Designing a minibinder against a Gnk2-homologous domain

The target is a Gnk2-homologous domain-containing protein from flowering plants (Mesangiospermae): MASPTRQAPAPPPFLVTPIMLMLWLLLASSHTRGAMAATPNTEALSVLCNGASYGAGDPFATSLTFVLSELLSATPVRAGHDFYDISPYPAAFAYGHAACRAALSAADCAACLRSAVSQMDASCGYSVGARAVLVDCSVRYEQYAFVD

The starting binder is an 82-residue helical protein: SEEEKEKLLAKYKEKIDEIIEDYGDLENLDELEEDVKEFIENVDDDELKRRLYAHAIKIGLNLGKELFRRFLKQLEEFEKKQ

Backbone model:
Amino acid sequence: MASPTRQAPAPPPFLVTPIMLMLWLLLASSHTRGAMAATPNTEALSVLCNGASYGAGDPFATSLTFVLSELLSATPVRAGHDFYDISPYPAAFAYGHAACRAALSAADCAACLRSAVSQMDASCGYSVGARAVLVDCSVRYEQYAFVD
Amino acid sequence: SEEEKEKLLAKYKEKIDEIIEDYGDLENLDELEEDVKEFIENVDDDELKRRLYAHAIKIGLNLGKELFRRFLKQLEEFEKKQ
């Protein structure tokens, strides 16, 4: 037989092609998702809530909103990513502290702190004090002055 | 007016910042504390005084624990007099 140039029976191209394309799409999907997971690491290590709550209309709510906003905006642009704040409203002072891992960029620190506040709000609601500690950052607030 | 009060507050905060910066290395905490207290006590509005004490506390929290405790005590003493 001059040729069994009869090639070895190759698998039908169309059957192999769809399977390979599907696998390739699944691998690309997985690879893309996995490759983009990174910084900041916002996994919660601890979220602690004070057992007492403030009510709707309490002036502490305004003060707390102010302090959390300032912590989110100021902490990322400070050297060392570490900032304490007190609200300016004497009817009810709110005290806060935020910190990010020092090596984070300002953008990553800001993103981490937004996540910390979101997680703290989800777990603690209207607590008069709370602390969220994530892998790359932390936020705390109280109705009294504190140092971490 | 409230607009004039906020403008005046901003000017006073800047002055407190200048007082604290002039002490530099924070080795003269008694004098620093007294200069800030004297400035705030000369302000003619009790609400503005409270807001300025809060500002000083914020600066102290971010510079050093001993300065923070001194300014917090000043606010607490002011509130007892009210």
């Amino acid at each position: 037989m001059a040729s069994p140039t009869r090639q070895a029976p190759a698998p039908p191209p169309f059957l192999v092609t769809p399977i390979m394309l599907m696998l390739w799409l699944l691998l690309a999907s997985s690879h893309t998702r996995g490759a983009m997971a990174a910084t900041p690491n916002t996994e919660a290590l601890s979220v602690l809530c004070n057992g007492a709550s403030y009510g709707a209309g309490d002036p502490f709510a305004t003060s707390l909103t102010f302090v959390l906003s300032e912590l989110l905006s100021a902490t990322p642009v400070r050297a060392g990513h570490d900032f304490y704040d007190i609200s300016p409203y004497p009817a009810a002072f709110a005290y806060g502290h935020a910190a990010c891992r020092a090596a984070l960029s300002a953008a990553d620190c800001a993103a981490c702190l937004r996540s910390a506040v979101s997680q703290m709000d989800a777990s603690c609601g209207y607590s008069v004090g709370a602390r969220a500690v994530l892998v790359d950052c932390s936020v705390r607030y109280e109705q009294y002055a504190f140092v971490d | 007016s409230e607009e004039e009060k906020e403008k005046l507050l901003a000017k006073y905060k800047e002055k407190i910042d200048e007082i604290i910066e002039d002490y530099g290395d924070l080795e003269n905490l008694d004098e620093l504390e007294e200069d800030v207290k004297e400035f705030i006590e000369n302000v003619d509005d009790d609400e503005l005084k409270r807001r300025l004490y809060a500002h000083a506390i914020k600066i102290g929290l971010n510079l050093g624990k001993e300065l923070f405790r001194r300014f917090l005590k000043q606010l607490e003493e002011f509130e007892k007099k009210q």

The target site combines strand residues F83, Y84, D85, I86 and Y95 with loop residues R78, P88, P90, F93, A145, F146 and V147. It is largely hydrophobic, with one acidic side chain at D85. Binder helix 3 runs from target P90 along the strand toward F83, while helix 4 covers target F93, A145 and V147.

All structures and binding effects here are inferred by computation, not observed in experiments. Mutations always refer to the binder, and each mutant is compared with its parent, the best design so far.

1. A54->W/K58->Y/N62->Q is computed to be strongly unfavorable. In the parent, A54 sits against target I86 and F93, K58 forms salt bridges with target E70 and D85, and N62 hydrogen-bonds to the target's Y84 backbone. The mutant cannot be placed reliably; crowding and lost polar contacts are both plausible causes.

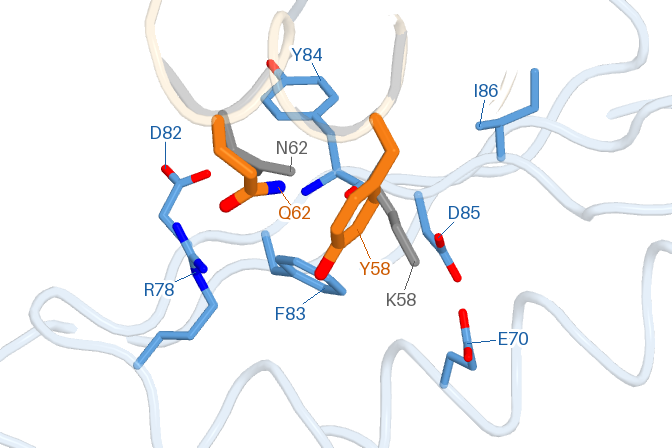
K58->Y/N62->Q laid onto the parent's pose near target E70, Y84 and D85, with old side chains gray, new ones orange and target residues blue. In every panel, a dashed line is a polar contact in that particular model; some don't hold up in repeat predictions, and the text doesn't count them.

2. The calculation heavily disfavors I57->K/L61->F/K65->G. The original side chains rest on target I86, Y84 and V147, respectively. No dependable complex emerges, but a charge beside hydrophobic I86, a bulkier ring and a helix-weakening glycine could each contribute.

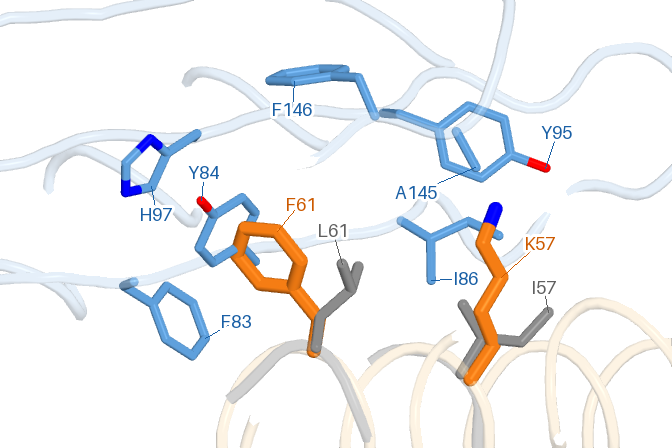
I57->K/L61->F overlaid on the parent's pose, with target Y84 and I86.

3. N62->K/K65->S/L75->I is also strongly disfavored, leaving the binder's position uncertain. Lysine may be unable to reproduce N62's hydrogen bond to target Y84, and the other mutations alter side chains that meet target V147 and F93.

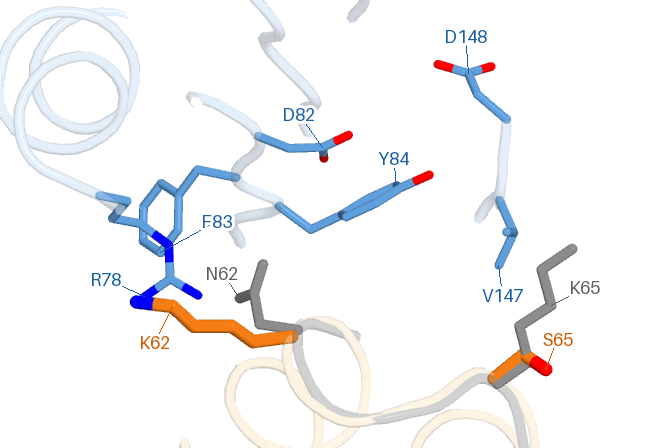
N62->K/K65->S on the parent's pose, beside target F83, Y84 and V147.

4. R50->Y/A54->M is computed to be very unfavorable. The parent's R50 lies against target P90, and its A54 fits close to target I86 and F93. Methionine may need more room than alanine leaves, though the modelled complex is too uncertain to confirm this.

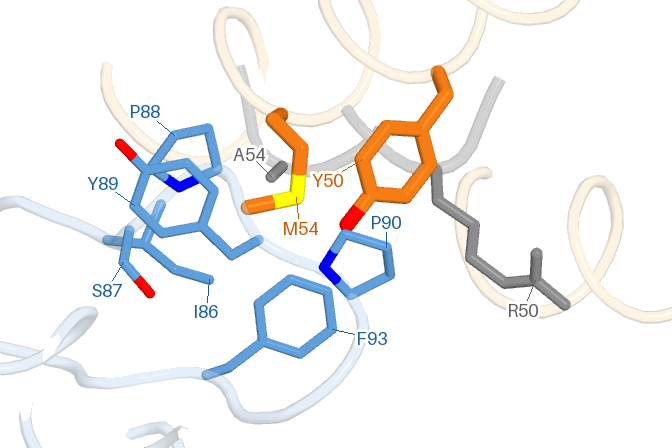
R50->Y/A54->M with target I86, P90 and F93.

5. I20->V/L72->K/L75->F is favored by the calculation and becomes the parent. F75 keeps leucine's contact with target F93, perhaps benefiting from ring-to-ring packing. K72 only grazes target A145, where leucine packed, and position 20 makes no lasting target contact either way. Binder K58 gains target I86 but loses its bridge to target E70, while binder A54 leaves I86. No single mutation can be credited.

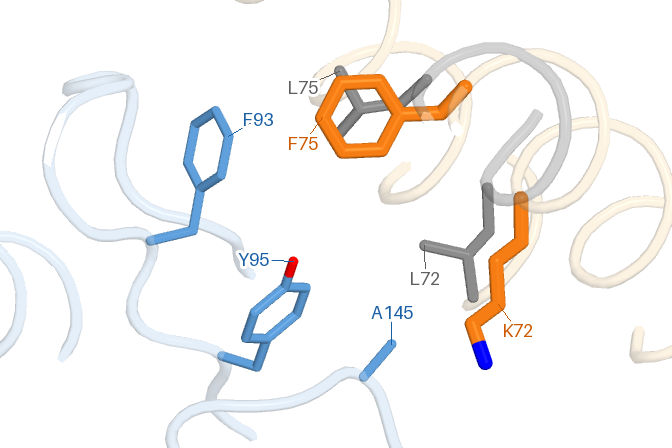
L72->K/L75->F with target F93, Y95 and A145.

6. E47->M/F75->R is computed to be strongly favorable and is carried forward. Like the glutamate before it, M47 lies on target P90, whose nonpolar ring may prefer an uncharged partner. R75 exchanges packing against target F93 for a hydrogen bond to target Y95. Either change could supply the gain.

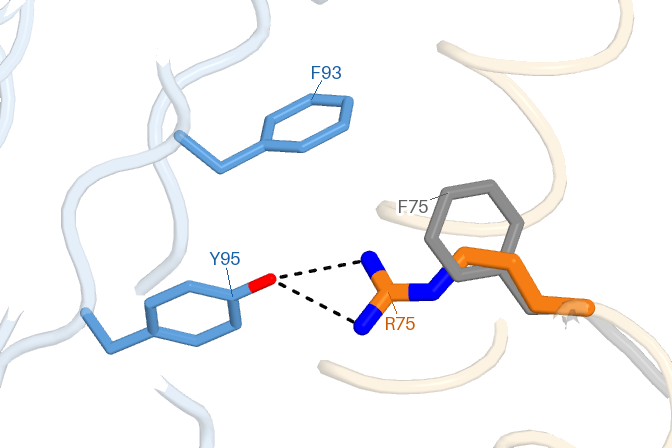
F75->R with target F93 and Y95.

7. The calculation favors I57->V/R75->F, making this the new parent. The smaller V57 still reaches target I86, and F75 returns to target F93, giving up the bond to Y95. Binder R50 adds contact with F93 and a hydrogen bond to the target's P90 backbone. Arginine at 75 is thus dispensable, which suggests, without proving, that M47 helped in mutant 6.

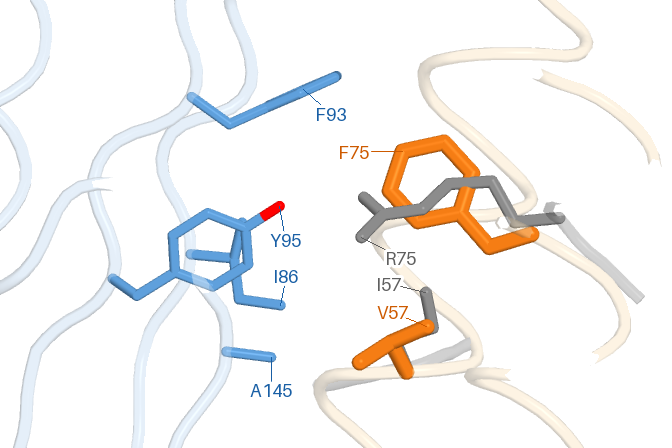
I57->V/R75->F with target I86, F93 and Y95.

8. R51->K/V57->I is disfavored by a wide margin and yields no trustworthy complex. The parent's R51 lies on target P90 and hydrogen-bonds to the target's P88 backbone. Earlier parents tolerated I57, so suspicion falls on lysine, which keeps arginine's charge but lacks its reach and flat hydrogen-bonding group.

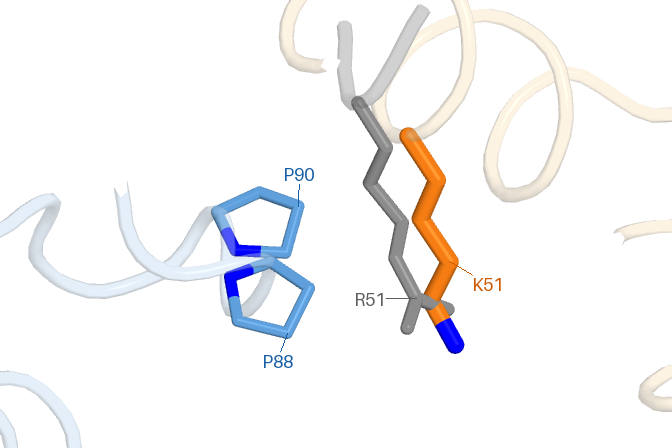
R51->K with target P88 and P90.

9. For V57->A/L61->Y, the computed effect is strongly unfavorable. A57 scarcely reaches target I86. Where L61 touched target Y84 and I86, Y61 meets target Y84, D85, Y95 and F146 and hydrogen-bonds to the F146 backbone. The binder shifts: its A54 gains target P88, and its K58 gains target F83 and a bridge to E70. However, binder M47 leaves target P90, and binder R50 loses both its P90 hydrogen bond and its F93 contact. The new contacts apparently do not repay a looser hold on that loop.

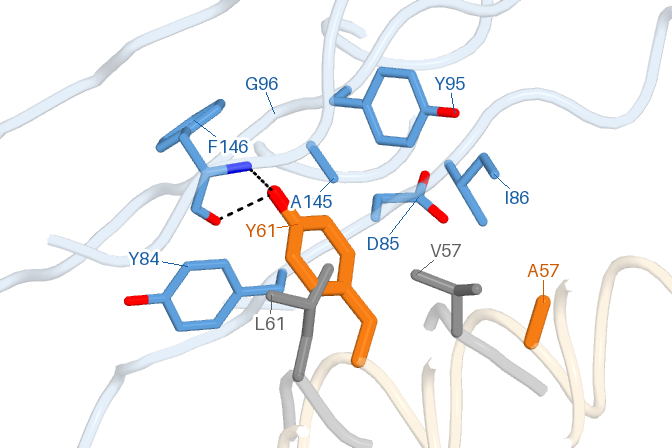
V57->A/L61->Y with target Y84, I86, Y95 and F146.

10. R51->K/A56->L is heavily disfavored by the calculation, which finds no convincing placement. Lysine again puts the bond to target P88 at risk. Binder A56 has no persistent target contact, so any harm from leucine might come through the binder's own packing.

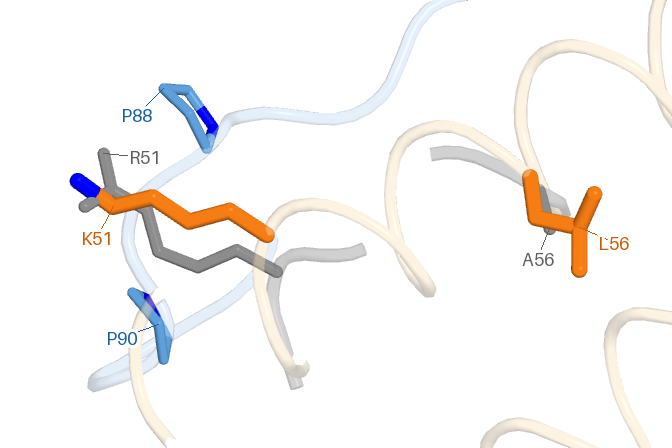
R51->K/A56->L with target P88 and P90.

11. R51->M/F75->K is computed to be very unfavorable. Methionine's side chain cannot donate a hydrogen bond to target P88, and lysine removes the ring that meets target F93. Without a reliable structure, both explanations remain inferences.

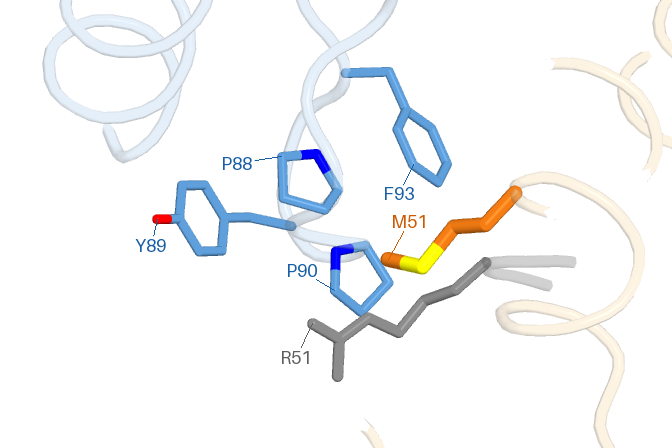
R51->M superimposed on the parent's pose, near target P88 and P90.

12. The calculation strongly disfavors V57->E/K58->E and cannot settle on a binding geometry. One acid replaces a hydrophobic partner of target I86, and the other replaces the lysine paired with target D85. Charge burial and repulsion are likely costs.

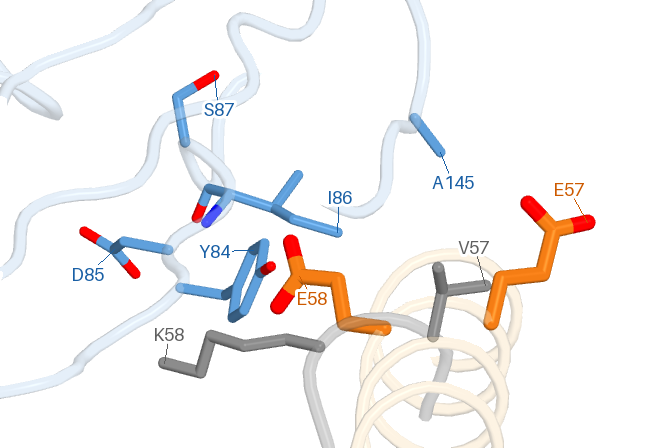
V57->E/K58->E on the parent's pose, with target D85 and I86.

13. K58->R/L61->Y comes out as highly unfavorable, with no secure placement. Arginine preserves the charge but may fit target D85 and I86 differently. Tyrosine, also present in the shifted mutant 9, may be too large for leucine's place against target Y84 and I86.

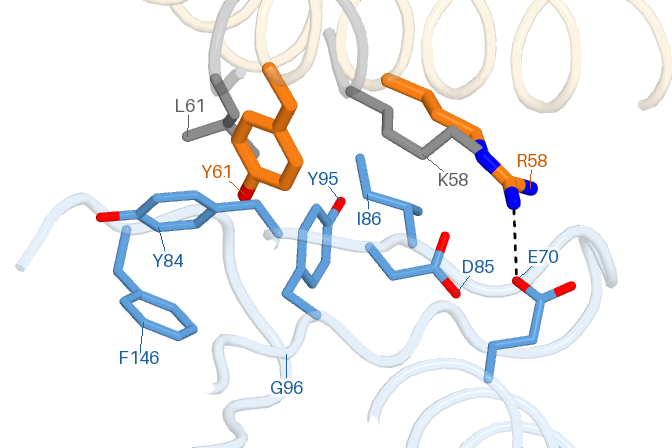
K58->R/L61->Y with target Y84, D85 and I86.

14. R51->Y/L61->V/N62->L is sharply disfavored. It replaces the side chains that hydrogen-bond to the target backbone at P88 and Y84, and shortens a hydrophobic contact between them. The complex is poorly defined, so these possible costs cannot be separated.

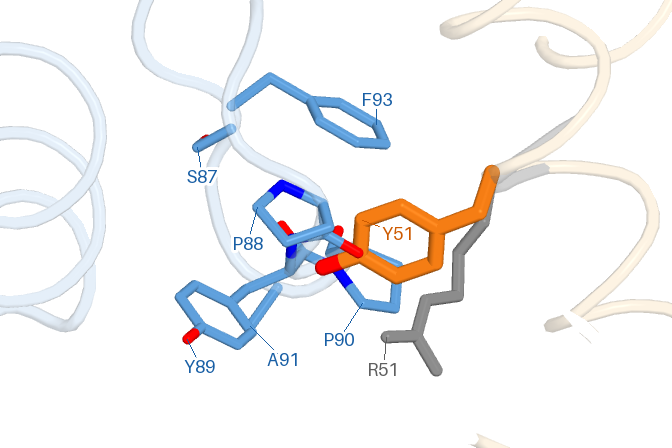
R51->Y overlaid on the parent's pose, beside target P88, Y89 and P90.

15. K7->E/L61->R/F75->K is computed to be strongly unfavorable and gives no credible arrangement. Binder K7 has no regular target partner. The likelier trouble is that charged residues replace both L61, against target Y84 and I86, and F75, against target F93.

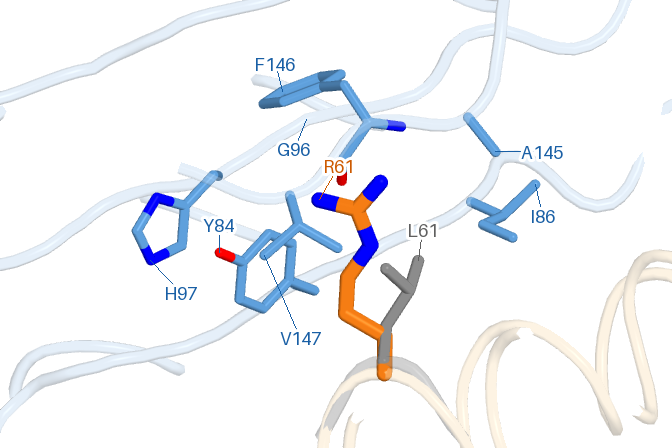
L61->R on the parent's pose, among target Y84, I86 and F146.

16. R51->K/V57->I/K58->R is greatly disfavored by the calculation. Like mutant 8, it cannot be positioned with confidence, so adding arginine opposite target D85 brings no rescue. Conserving charge and hydrophobicity seems insufficient when side-chain shapes change.

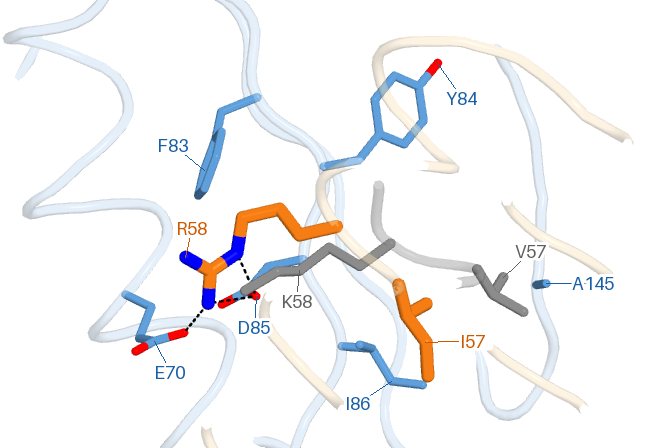
V57->I/K58->R with target E70, D85 and I86.

17. With A54->M/L61->V, the computed result is very unfavorable. Methionine may crowd target F93, while valine may fall short of target Y84 and I86 and suits a helix less well than leucine. No reliable model distinguishes these possibilities.

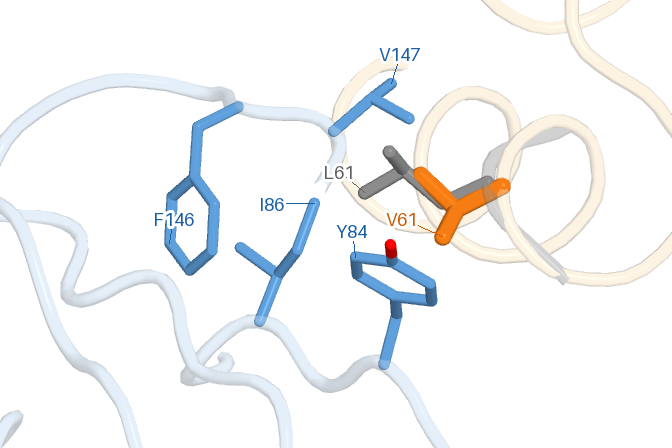
L61->V laid onto the parent's pose, with target Y84 and I86.

18. The calculation heavily disfavors K58->Y/L61->F, and the binding mode is unresolved. Tyrosine cannot keep the salt bridge to target D85, and two added rings may crowd the target strand from Y84 to I86.

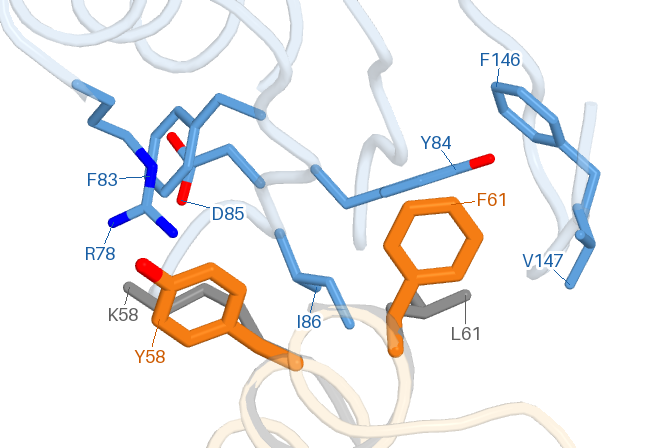
K58->Y/L61->F on the parent's pose, along target Y84, D85 and I86.

19. R51->I/K58->N/F75->S is computed to be strongly unfavorable. It removes the hydrogen-bond donor for target P88, the charge partner for target D85 and the ring against target F93. Together these losses could explain why no clear complex is predicted.

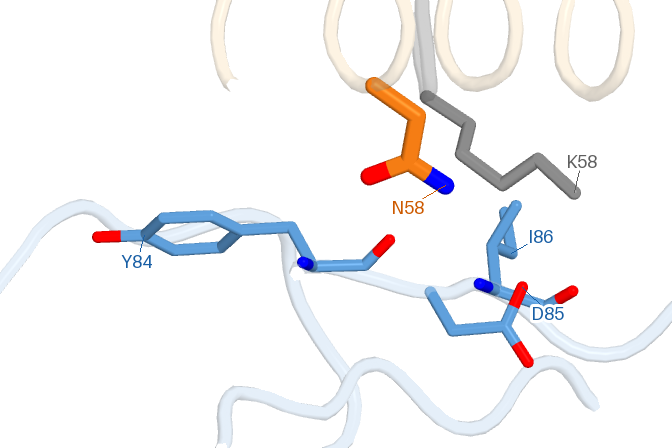
K58->N with target Y84, D85 and I86.

The best design is mutant 7, which carries I20->V/E47->M/I57->V/L72->K/L75->F. The calculation strongly favors it over the start and predicts its interface with confidence.

Its sequence is: SEEEKEKLLAKYKEKIDEIVEDYGDLENLDELEEDVKEFIENVDDDMLKRRLYAHAVKIGLNLGKELFRRFKKQFEEFEKKQ

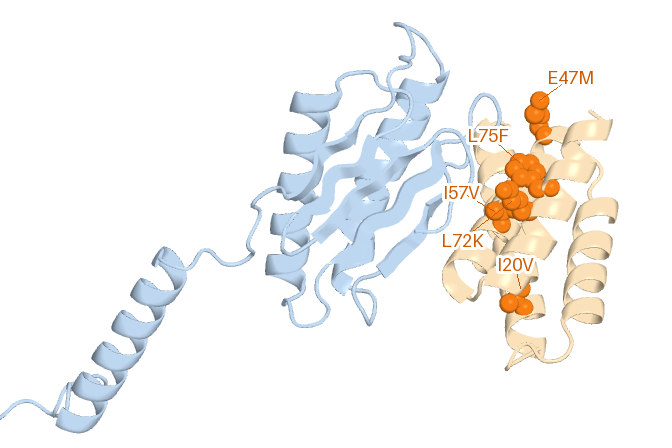
The final complex, with the target pale blue, the binder pale orange and side chains that differ from the start as orange spheres.

The predictions favor a binder whose helix 3 holds both the target's P88 to F93 loop and its F83 to I86 strand, though every preference here comes from mutations made in combination. At the loop, the favored binder has nonpolar M47 against target P90, with R50 and R51 hydrogen-bonding to the target backbone. Along the helix it has a small A54 beside target F93, aliphatic V57 and L61 over target I86, K58 paired with target D85, and N62 bonded to the target's Y84 backbone. On helix 4, F68 covers target A145 and V147 and F75 meets target F93, although arginine at 75 is also accommodated through target Y95.

The predictions argue against combinations that replace binder R51, K58 or N62, even conservatively, or that enlarge A54, put a charge at 57 or 61, or change the size of L61. They also suggest that extra contacts along the strand are a poor trade for the hold around target P90.